The surface this antibody covers on the type II restriction enzyme NspV is mostly helical, with leucines and aromatic side chains lying among charged and polar ones. Nearby loops and a short piece of strand complete the site.

Target sequence: TILTIEALRTEAAIFSAAESIHPEPLLYGVTDGKAVGTYIEQKFRLYLKEHYEFVQGNSASGIDFPGLLVDVKVTSIRQPQSSCPFKSARQKIFGLGYSLLIFVYDKIDNSTNRTATLNILHTIYVSAERTADFQMTRGIRNILANEGNKDDLIAFMSDRNLPVDEIEAGNVADEILRNPPMQGFLTISNALQWRLQYGRVIERAGQEDGILTVYRNNP

Starting antibody Fv: VH: QVQLVESGGGVVQPGRSLRLSCTASGFTFSIYFMHWVRQAPAKGLEWVAVIWYDGSIKWYADSVKGRFTFSRDNSQDTLYLQLNSLRPEDTAVYYCARHPITQGPKYGAFDIWGQGTMVTVSS VL: AIRMTQSPSSFSASTGDRVTITCRASIDIRSRVAWYQQKSGKAPKFLIYYASTLQSGVPSRFSGSGSGTDFTLTINSLQSEDFATYYCQQYVSVPFTFGQGTRVEIT

Here is the predicted structure of the unmutated complex.
Amino acid sequence: TILTIEALRTEAAIFSAAESIHPEPLLYGVTDGKAVGTYIEQKFRLYLKEHYEFVQGNSASGIDFPGLLVDVKVTSIRQPQSSCPFKSARQKIFGLGYSLLIFVYDKIDNSTNRTATLNILHTIYVSAERTADFQMTRGIRNILANEGNKDDLIAFMSDRNLPVDEIEAGNVADEILRNPPMQGFLTISNALQWRLQYGRVIERAGQEDGILTVYRNNP
Amino acid sequence: QVQLVESGGGVVQPGRSLRLSCTASGFTFSIYFMHWVRQAPAKGLEWVAVIWYDGSIKWYADSVKGRFTFSRDNSQDTLYLQLNSLRPEDTAVYYCARHPITQGPKYGAFDIWGQGTMVTVSS
Amino acid sequence: AIRMTQSPSSFSASTGDRVTITCRASIDIRSRVAWYQQKSGKAPKFLIYYASTLQSGVPSRFSGSGSGTDFTLTINSLQSEDFATYYCQQYVSVPFTFGQGTRVEIT
Repeated sequence: TILTIEALRTEAAIFSAAESIHPEPLLYGVTDGKAVGTYIEQKFRLYLKEHYEFVQGNSASGIDFPGLLVDVKVTSIRQPQSSCPFKSARQKIFGLGYSLLIFVYDKIDNSTNRTATLNILHTIYVSAERTADFQMTRGIRNILANEGNKDDLIAFMSDRNLPVDEIEAGNVADEILRNPPMQGFLTISNALQWRLQYGRVIERAGQEDGILTVYRNNP
Repeated sequence: QVQLVESGGGVVQPGRSLRLSCTASGFTFSIYFMHWVRQAPAKGLEWVAVIWYDGSIKWYADSVKGRFTFSRDNSQDTLYLQLNSLRPEDTAVYYCARHPITQGPKYGAFDIWGQGTMVTVSS
Repeated sequence: AIRMTQSPSSFSASTGDRVTITCRASIDIRSRVAWYQQKSGKAPKFLIYYASTLQSGVPSRFSGSGSGTDFTLTINSLQSEDFATYYCQQYVSVPFTFGQGTRVEIT
């Protein structure tokens, strides 16, 4: 069966429920969040491969499901964040260019049994147009709502240290006026890579168009 | 056909070293946890070590910790077990075993085993 | 480490017999038990996982039961190829541990 976004979300919910109750002896004492995340991504991918056909991502393609334009992120509830490659400053305004499927876990070690449980607390689907930066898009949308012009947009981007030169800033401002961005719900900070923070999408899931609750433990 | 083949066993004196290998075929090696399990002559099975699918994390039984080193080369679909400071009680057939990386009931069970390689430690 | 205790350590049986092997875990391991068959000079063969689920290709005369701490492997109508040593294994925590084995011998 060819994998669709609808099927991906349905299977992610089933996977999350099953994963939340199952002990994981090989995770006991593992403190490396990257190792935990990569492990869960692998388990989910293998789970899907049993019944679905899809183009698999690799390090060169940069996302897990390039045929669907979806990337999977696995993060701890204690500091729900991840990174992704910097492609363009425009991503803070218009979105990453792909959707996110986010598994948010709480890892609990049991020292008596020397095993761990990955409790998936939230699984959230964020459509591509909602993956822009919250503060950047809120400010831009406010400027547009108050009938601001191109110079107002350029000044705002400069004030917020958007990493663009003067020519690119003008081009982005023109694009904003032609195609106003939707409100984004990530927090995106600039470092060597984008750091994506998920606190807000966890809070707002199921309350905003394009930010869907796929699974929630203790509904 | 899914297959695991061990090699590198032999007869050695106490205190010496051996390097065991396990070559996998017929499946995608780099997405499986792999284990070594040993069996002393006329005795039961004893778990020895596990290595994560990417080689990043390893655990050892207390009886071998500090003396044995587990590694994998995913480009060659091969496992290695370095056996140092060998003792007579390490005498056993050493099996490599595949650990399904699937959700649910099979997690941690060894679905595919190699034929084993014999290590004899005696003076 | 979780101790797995099998009984009996051995017994004799005839073709057609119903054979029951028990395995007790030192703590509650829910259903995280596997069973293996090992013939002399051969590698263990995977039979049962999750206490009662047969691996593909395993004859239906084999069955497993139990949960918590007490588990059984049953062979209904023993066949000549079933004379072997059987092991249970917990896979709840590292170190994974096996029972000491039960040898089923021909009468």

Residues are numbered sequentially along each chain, without an antibody numbering scheme. Every structure here is computed, and the effect of each edit is inferred from the predicted interface rather than measured.

## Design 1: heavy W52E + Q103F

Q: Heavy Trp52, in CDR-H2, rests against target Leu27 and Ala35 and hydrogen-bonds to the backbone of Leu26. Heavy Gln103, in CDR-H3, touches target Phe15. What happens with glutamate and phenylalanine in their places?

A: The design ranks far worse, and the start remains the best design so far. The antibody has no reliable placement, so its new contacts cannot be read. Trading a large aromatic ring for a charge beside nonpolar residues is a plausible cause, though the edits are not separated.

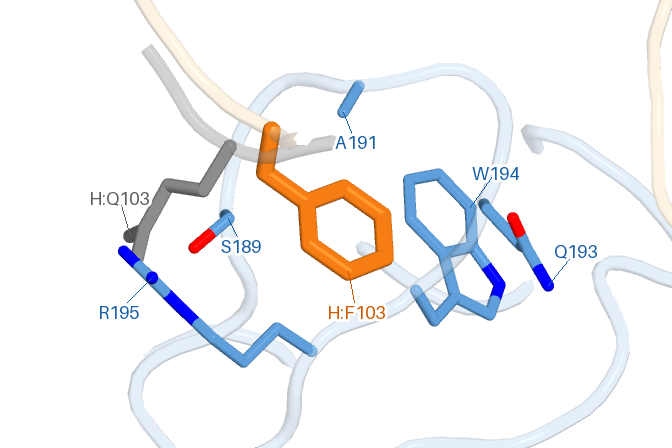
Heavy Q103F near target Ser189, Ala191, Gln193, Trp194 and Arg195, with the old binder laid onto the new pose (old side chain gray, new one orange, target blue). These views use one predicted model apiece and draw its polar contacts as dashes; the text goes by what most predictions agree on, which may be fewer bonds.

## Design 2: heavy Q103K + light R32N

Q: Heavy Gln103, next to target Phe15, becomes lysine. Light Arg32, which hydrogen-bonds to target His22 and leans on Pro23, becomes asparagine. How does the pair fare?

A: It is predicted to be neutral and is not kept. Heavy Lys103 forms a salt bridge with target Glu50, while light Asn32 only grazes Pro23 and makes no bond to His22. A gain on one chain may offset a loss on the other, or neither may matter much.

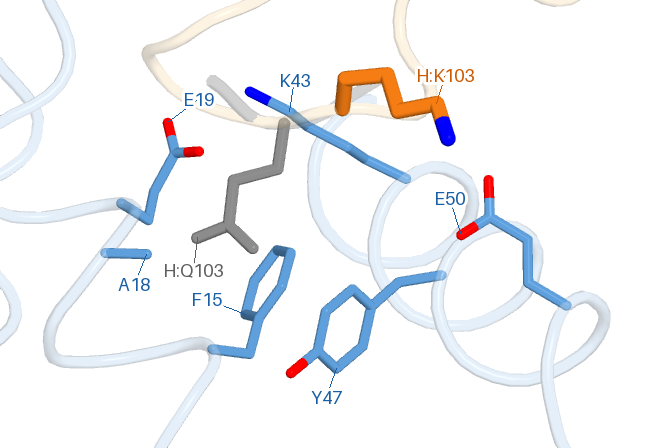
Heavy Q103K with target Phe15, Ala18, Glu19, Lys43, Tyr47 and Glu50.

## Design 3: heavy I101L + Q103M

Q: Within CDR-H3, heavy Ile101 lies against target Tyr39 and Leu46, and heavy Gln103 against Phe15. What do leucine and methionine do here?

A: The calculation favors them, making this the best design so far. Heavy Leu101 keeps the old partners and adds target Gln42 and Lys43, while heavy Met103 reaches target Ala18 and Tyr47 as well as Phe15. Different branching and a flexible, nonpolar chain probably fit these helices more closely, but neither edit can take the credit alone.

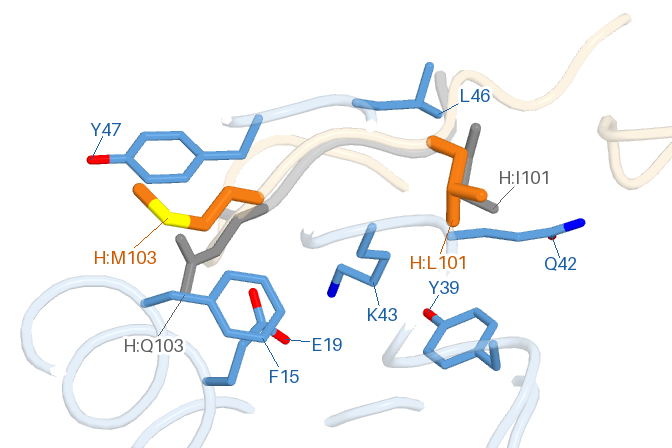
Heavy I101L + Q103M among target Phe15, Glu19, Tyr39, Gln42, Lys43, Leu46 and Tyr47.

## Design 4: heavy L101I + light F96L

Q: Heavy Leu101, touching target Tyr39, Gln42, Lys43 and Leu46, returns to isoleucine. Light Phe96, which sits on target Pro25, becomes leucine. Where does this design rank?

A: Far worse than design 3, which stays in place. The prediction settles on no dependable binding mode. Isoleucine was workable at heavy 101 in the start, so suspicion falls on light Leu96 or the combination, with no contacts to explain it.

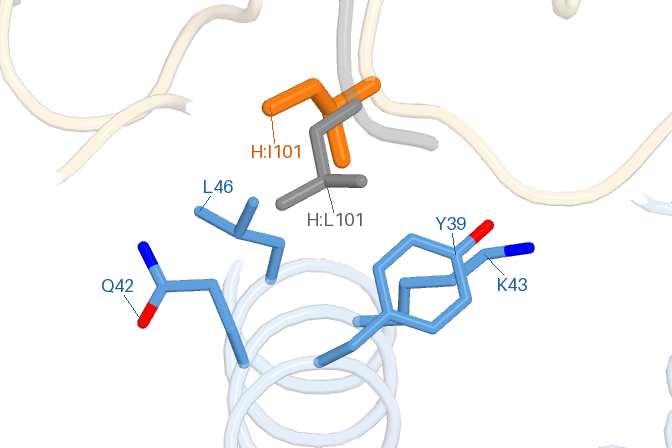
Heavy L101I beside target Tyr39, Gln42, Lys43 and Leu46.

## Design 5: heavy W52I + T102K

Q: Heavy Trp52 covers target Leu27 and Ala35, whereas heavy Thr102 just brushes target Lys43 and Glu50. What follows from changing them to isoleucine and lysine?

A: The pair is predicted to be strongly deleterious and is dropped. Its position on the target is uncertain. Designs with a charged and with a nonpolar replacement for heavy Trp52 have now both ranked poorly, suggesting that the broad ring matters, although each carries a second edit.

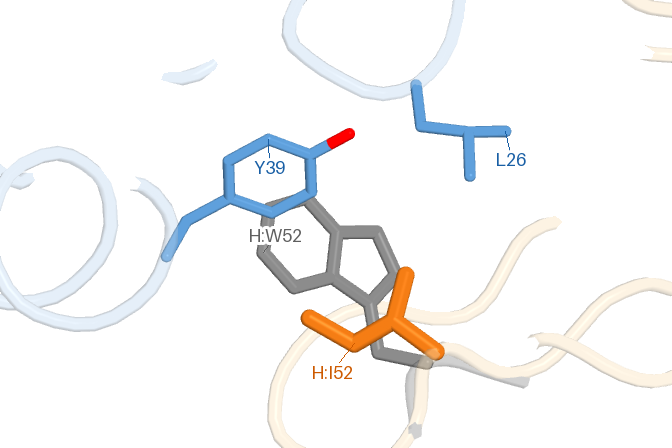
Heavy W52I near target Leu26 and Tyr39, with the old binder superposed on the new pose.

## Design 6: light I27N

Q: Light Ile27, in CDR-L1, rests against Asn113 in a target loop. How does asparagine, similar in size but polar, compare?

A: This design is expected to be a weaker binder, so isoleucine stays. Light Asn27 hardly meets target Asn113, and new contacts elsewhere, including heavy Met103 with target Glu19, do not compensate. The likely cost is lost nonpolar packing with no hydrogen bond at that spot to replace it.

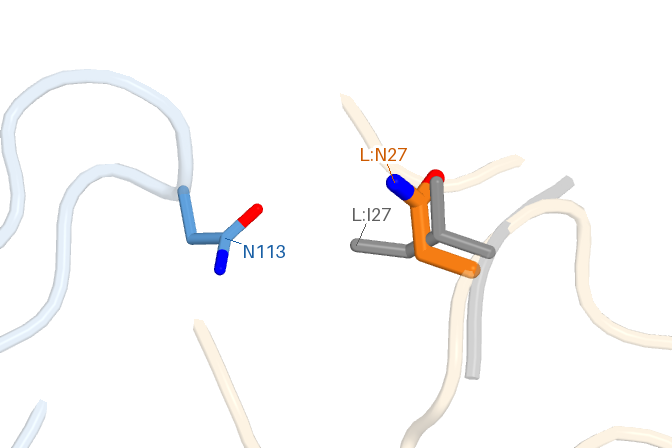
Light I27N next to target Asn113.

## Design 7: heavy T102R + light V92Y

Q: Heavy Thr102 scarcely reaches target Lys43 and Glu50. Light Val92, in CDR-L3, touches target Pro23 and hydrogen-bonds through its backbone to Thr115. What if they become arginine and tyrosine?

A: The design ranks far better and becomes the best design so far. Heavy Arg102 makes a salt bridge with target Glu50. Light Tyr92 retains the backbone bond and spreads across target Pro23, Asn113 and Thr115. The charge pair, the ring's wider coverage or both could explain the gain, which comes even as heavy Tyr107 loses hydrogen bonds to target Glu24 and Tyr39.

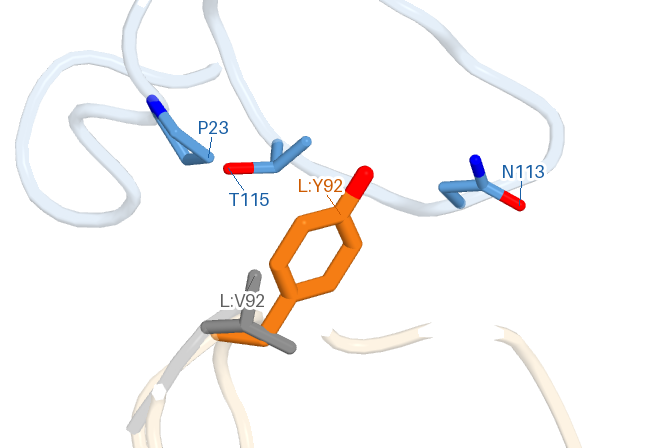
Light V92Y with target Pro23, Asn113 and Thr115.

## Design 8: heavy M103L + light S93R

Q: Heavy Met103 nestles among target Phe15, Ala18, Glu19 and Tyr47, and light Ser93 hydrogen-bonds to the backbone of target Asn113 and Arg114. How do leucine and arginine perform in these positions?

A: They are heavily disfavored by the calculation, and design 7 stands. No trustworthy complex emerges. Leucine is a mild substitute for methionine, so the likelier problem is a long, positive arginine where a small serine lay close to the backbone of target Arg114.

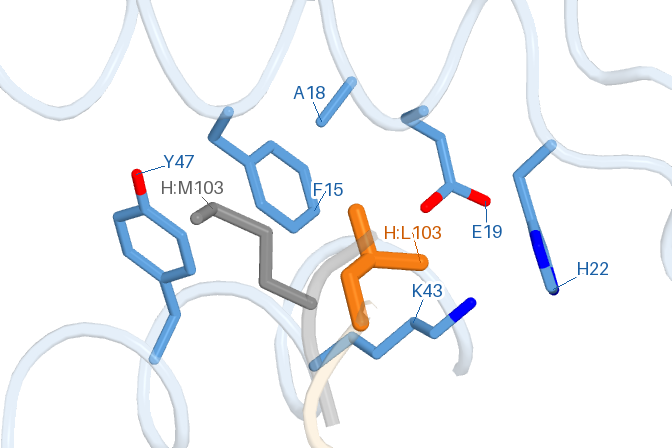
Heavy M103L amid target Phe15, Ala18, Glu19, His22, Lys43 and Tyr47.

## Design 9: heavy I31S + light S93W

Q: Heavy Ile31, in CDR-H1, contacts target Leu46 and becomes serine. Light Ser93, bonded to the target backbone at Asn113 and Arg114, becomes tryptophan. What is the effect?

A: A much weaker binder is expected, and neither edit is kept. The modelled placement is too uncertain to show contacts. Together with design 8, this hints that light 93 has little room for bulk, though lost packing at heavy 31 could contribute.

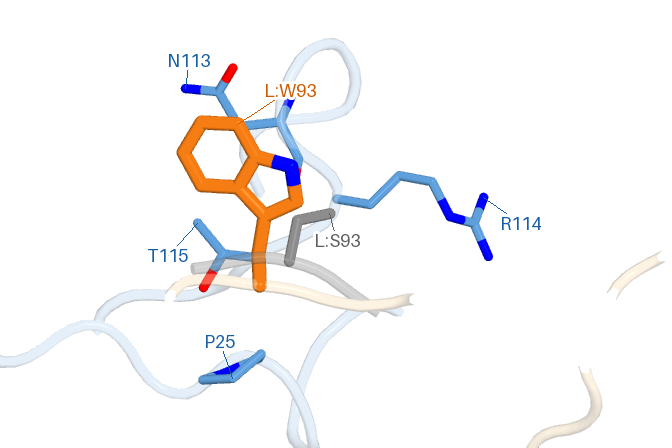
Light S93W beside target Pro25, Asn113, Arg114 and Thr115.

## Design 10: heavy F33Y + light Y92V

Q: Heavy Phe33, pressed against target Leu26 and Tyr39, gains a hydroxyl. Light Tyr92, spanning target Pro23, Asn113 and Thr115, returns to valine. How does the calculation respond?

A: It ranks the design far worse, leaving design 7 ahead, and cannot place the antibody with confidence. Removing the light Tyr92 ring probably costs packing. Yet earlier designs held a defined pose with valine there, so the new hydroxyl at heavy 33 may also be crowded or lack a polar partner.

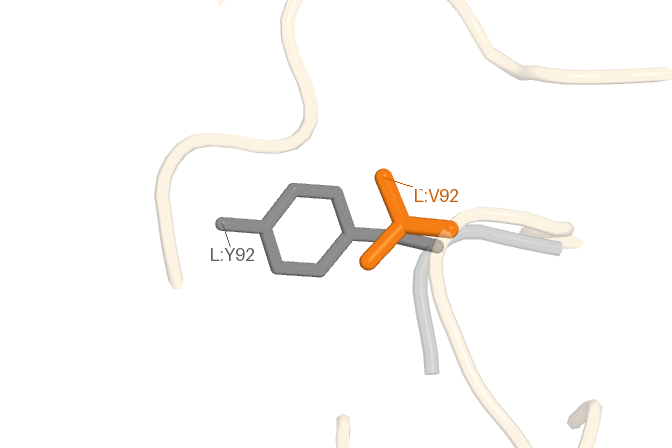
Light Y92V with the old binder laid onto the new pose and no target residue close enough to draw.

## Design 11: heavy I31D + light R32Y

Q: Heavy Ile31 touches target Leu46. Light Arg32 lies on target Pro23 and hydrogen-bonds to its backbone and to His22. What comes of aspartate and tyrosine here?

A: The pair is predicted to be beneficial and is carried forward in the best design so far. Heavy Asp31 still touches target Leu46, adding a hydrogen bond to Gln42 and a salt bridge with Lys49. Light Tyr32 stays against target Pro23 without arginine's hydrogen bonds. An acid that suits its polar neighbours is an appealing explanation, but the tyrosine may help too.

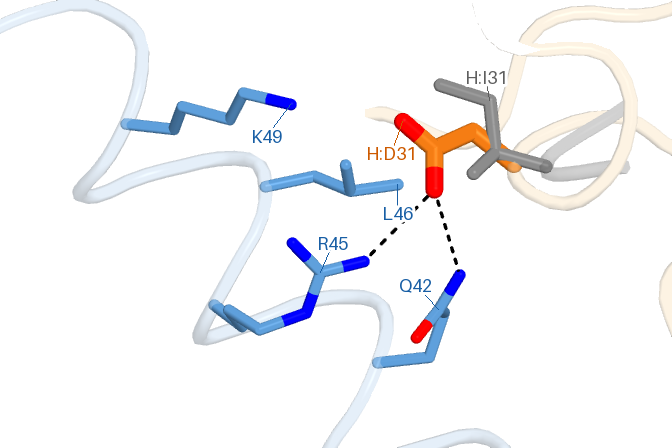
Heavy I31D with target Gln42, Arg45, Leu46 and Lys49.

## Design 12: heavy R102M

Q: Heavy Arg102 forms a salt bridge with target Glu50. What happens with methionine, which is long but uncharged?

A: The ranking is about the same, and design 11 is retained. Heavy Met102 loses the bridge and only skims target Lys43, while heavy Tyr107 picks up contacts with target His22, Pro23 and Pro25. The bridge appears dispensable here, which points indirectly to light Tyr92 as the larger contributor in design 7.

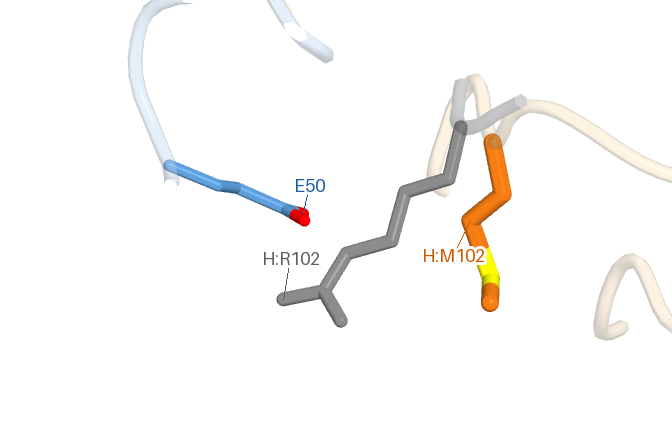
Heavy R102M near target Glu50.

## Design 13: heavy M103L + light F96V

Q: Heavy Met103 meets target Phe15, Ala18, Glu19 and Tyr47, and light Phe96 meets target Pro25. How do leucine and valine compare?

A: They are predicted to be neutral, so design 11 stays. Heavy Leu103 keeps all of methionine's partners, strengthening the case against light Arg93 in design 8. Light Val96 has no lasting contact with the target. The ring at light 96 thus seems unnecessary in this background, and its loss alone is a poor explanation for design 4.

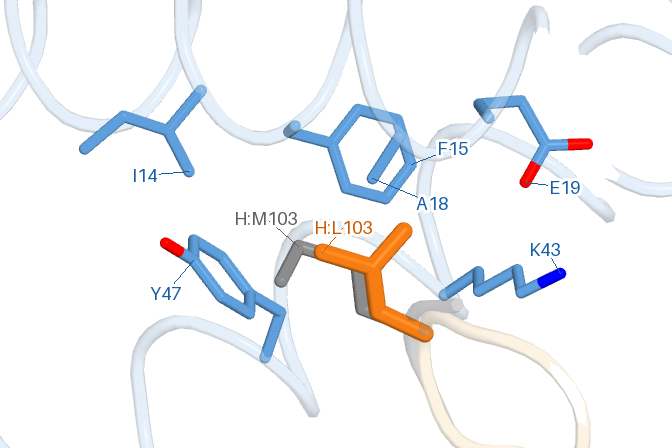
Heavy M103L with target Ile14, Phe15, Ala18, Glu19, Lys43 and Tyr47.

## Design 14: heavy Y53S + M103F

Q: Heavy Tyr53 lies along target Thr38, Tyr39 and Gln42, hydrogen-bonding to the backbone of Thr38 and Tyr39. Heavy Met103 touches target Phe15, Ala18, Glu19 and Tyr47. What if they become serine and phenylalanine?

A: The design is disfavored by the calculation and set aside. Heavy Phe103 touches the same residues as methionine, but heavy Ser53 offers only a hydrogen bond to target Gln42. Losing tyrosine's coverage of the helix is the likelier cause, though this pair does not isolate it.

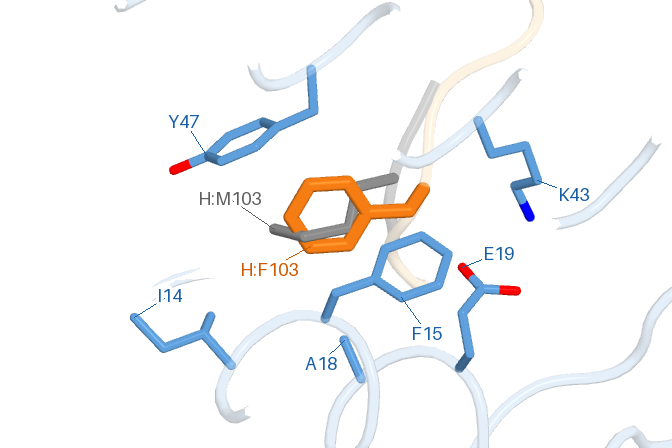
Heavy M103F among target Ile14, Phe15, Ala18, Glu19, Lys43 and Tyr47.

## What this target wants

Design 11 is the best overall, ranking far better than the start with a confidently predicted interface. It carries heavy I31D + I101L + T102R + Q103M and light R32Y + V92Y.

Final sequence: VH: QVQLVESGGGVVQPGRSLRLSCTASGFTFSDYFMHWVRQAPAKGLEWVAVIWYDGSIKWYADSVKGRFTFSRDNSQDTLYLQLNSLRPEDTAVYYCARHPLRMGPKYGAFDIWGQGTMVTVSS VL: AIRMTQSPSSFSASTGDRVTITCRASIDIRSYVAWYQQKSGKAPKFLIYYASTLQSGVPSRFSGSGSGTDFTLTINSLQSEDFATYYCQQYYSVPFTFGQGTRVEIT

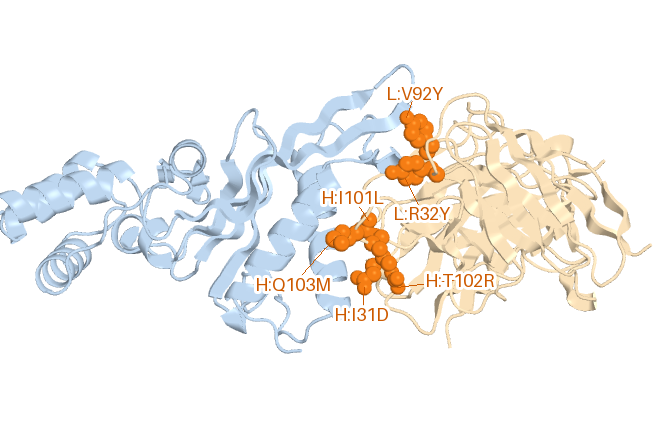
The whole final complex, with the target pale blue, the binder pale orange and side chains that differ from the start as orange spheres.

The predictions favor broad aromatic and nonpolar coverage of the target's helices. Heavy Phe33, Trp52 and Tyr53 gather around target Tyr39 and between them reach Leu26, Leu27, Ala35 and Thr38. In CDR-H3, leucine is favored at heavy 101, and methionine or leucine suits heavy 103, facing target Phe15 and Tyr47. On the light chain, the preferred arrangement is tyrosine at 92, spanning target Pro23, Asn113 and Thr115, beside a small serine at 93 that bonds to the target backbone.

Charge seems to matter unevenly. Aspartate at heavy 31, near target Gln42 and Lys49, is favored together with light Tyr32, whereas the salt bridge from heavy 102 to target Glu50 appears optional.

The calculations argue against asparagine at light 27. Less directly, since the evidence comes from paired edits, they also disfavor removing the rings at heavy 52 and 53, adding a hydroxyl at heavy 33, and placing a bulky side chain at light 93.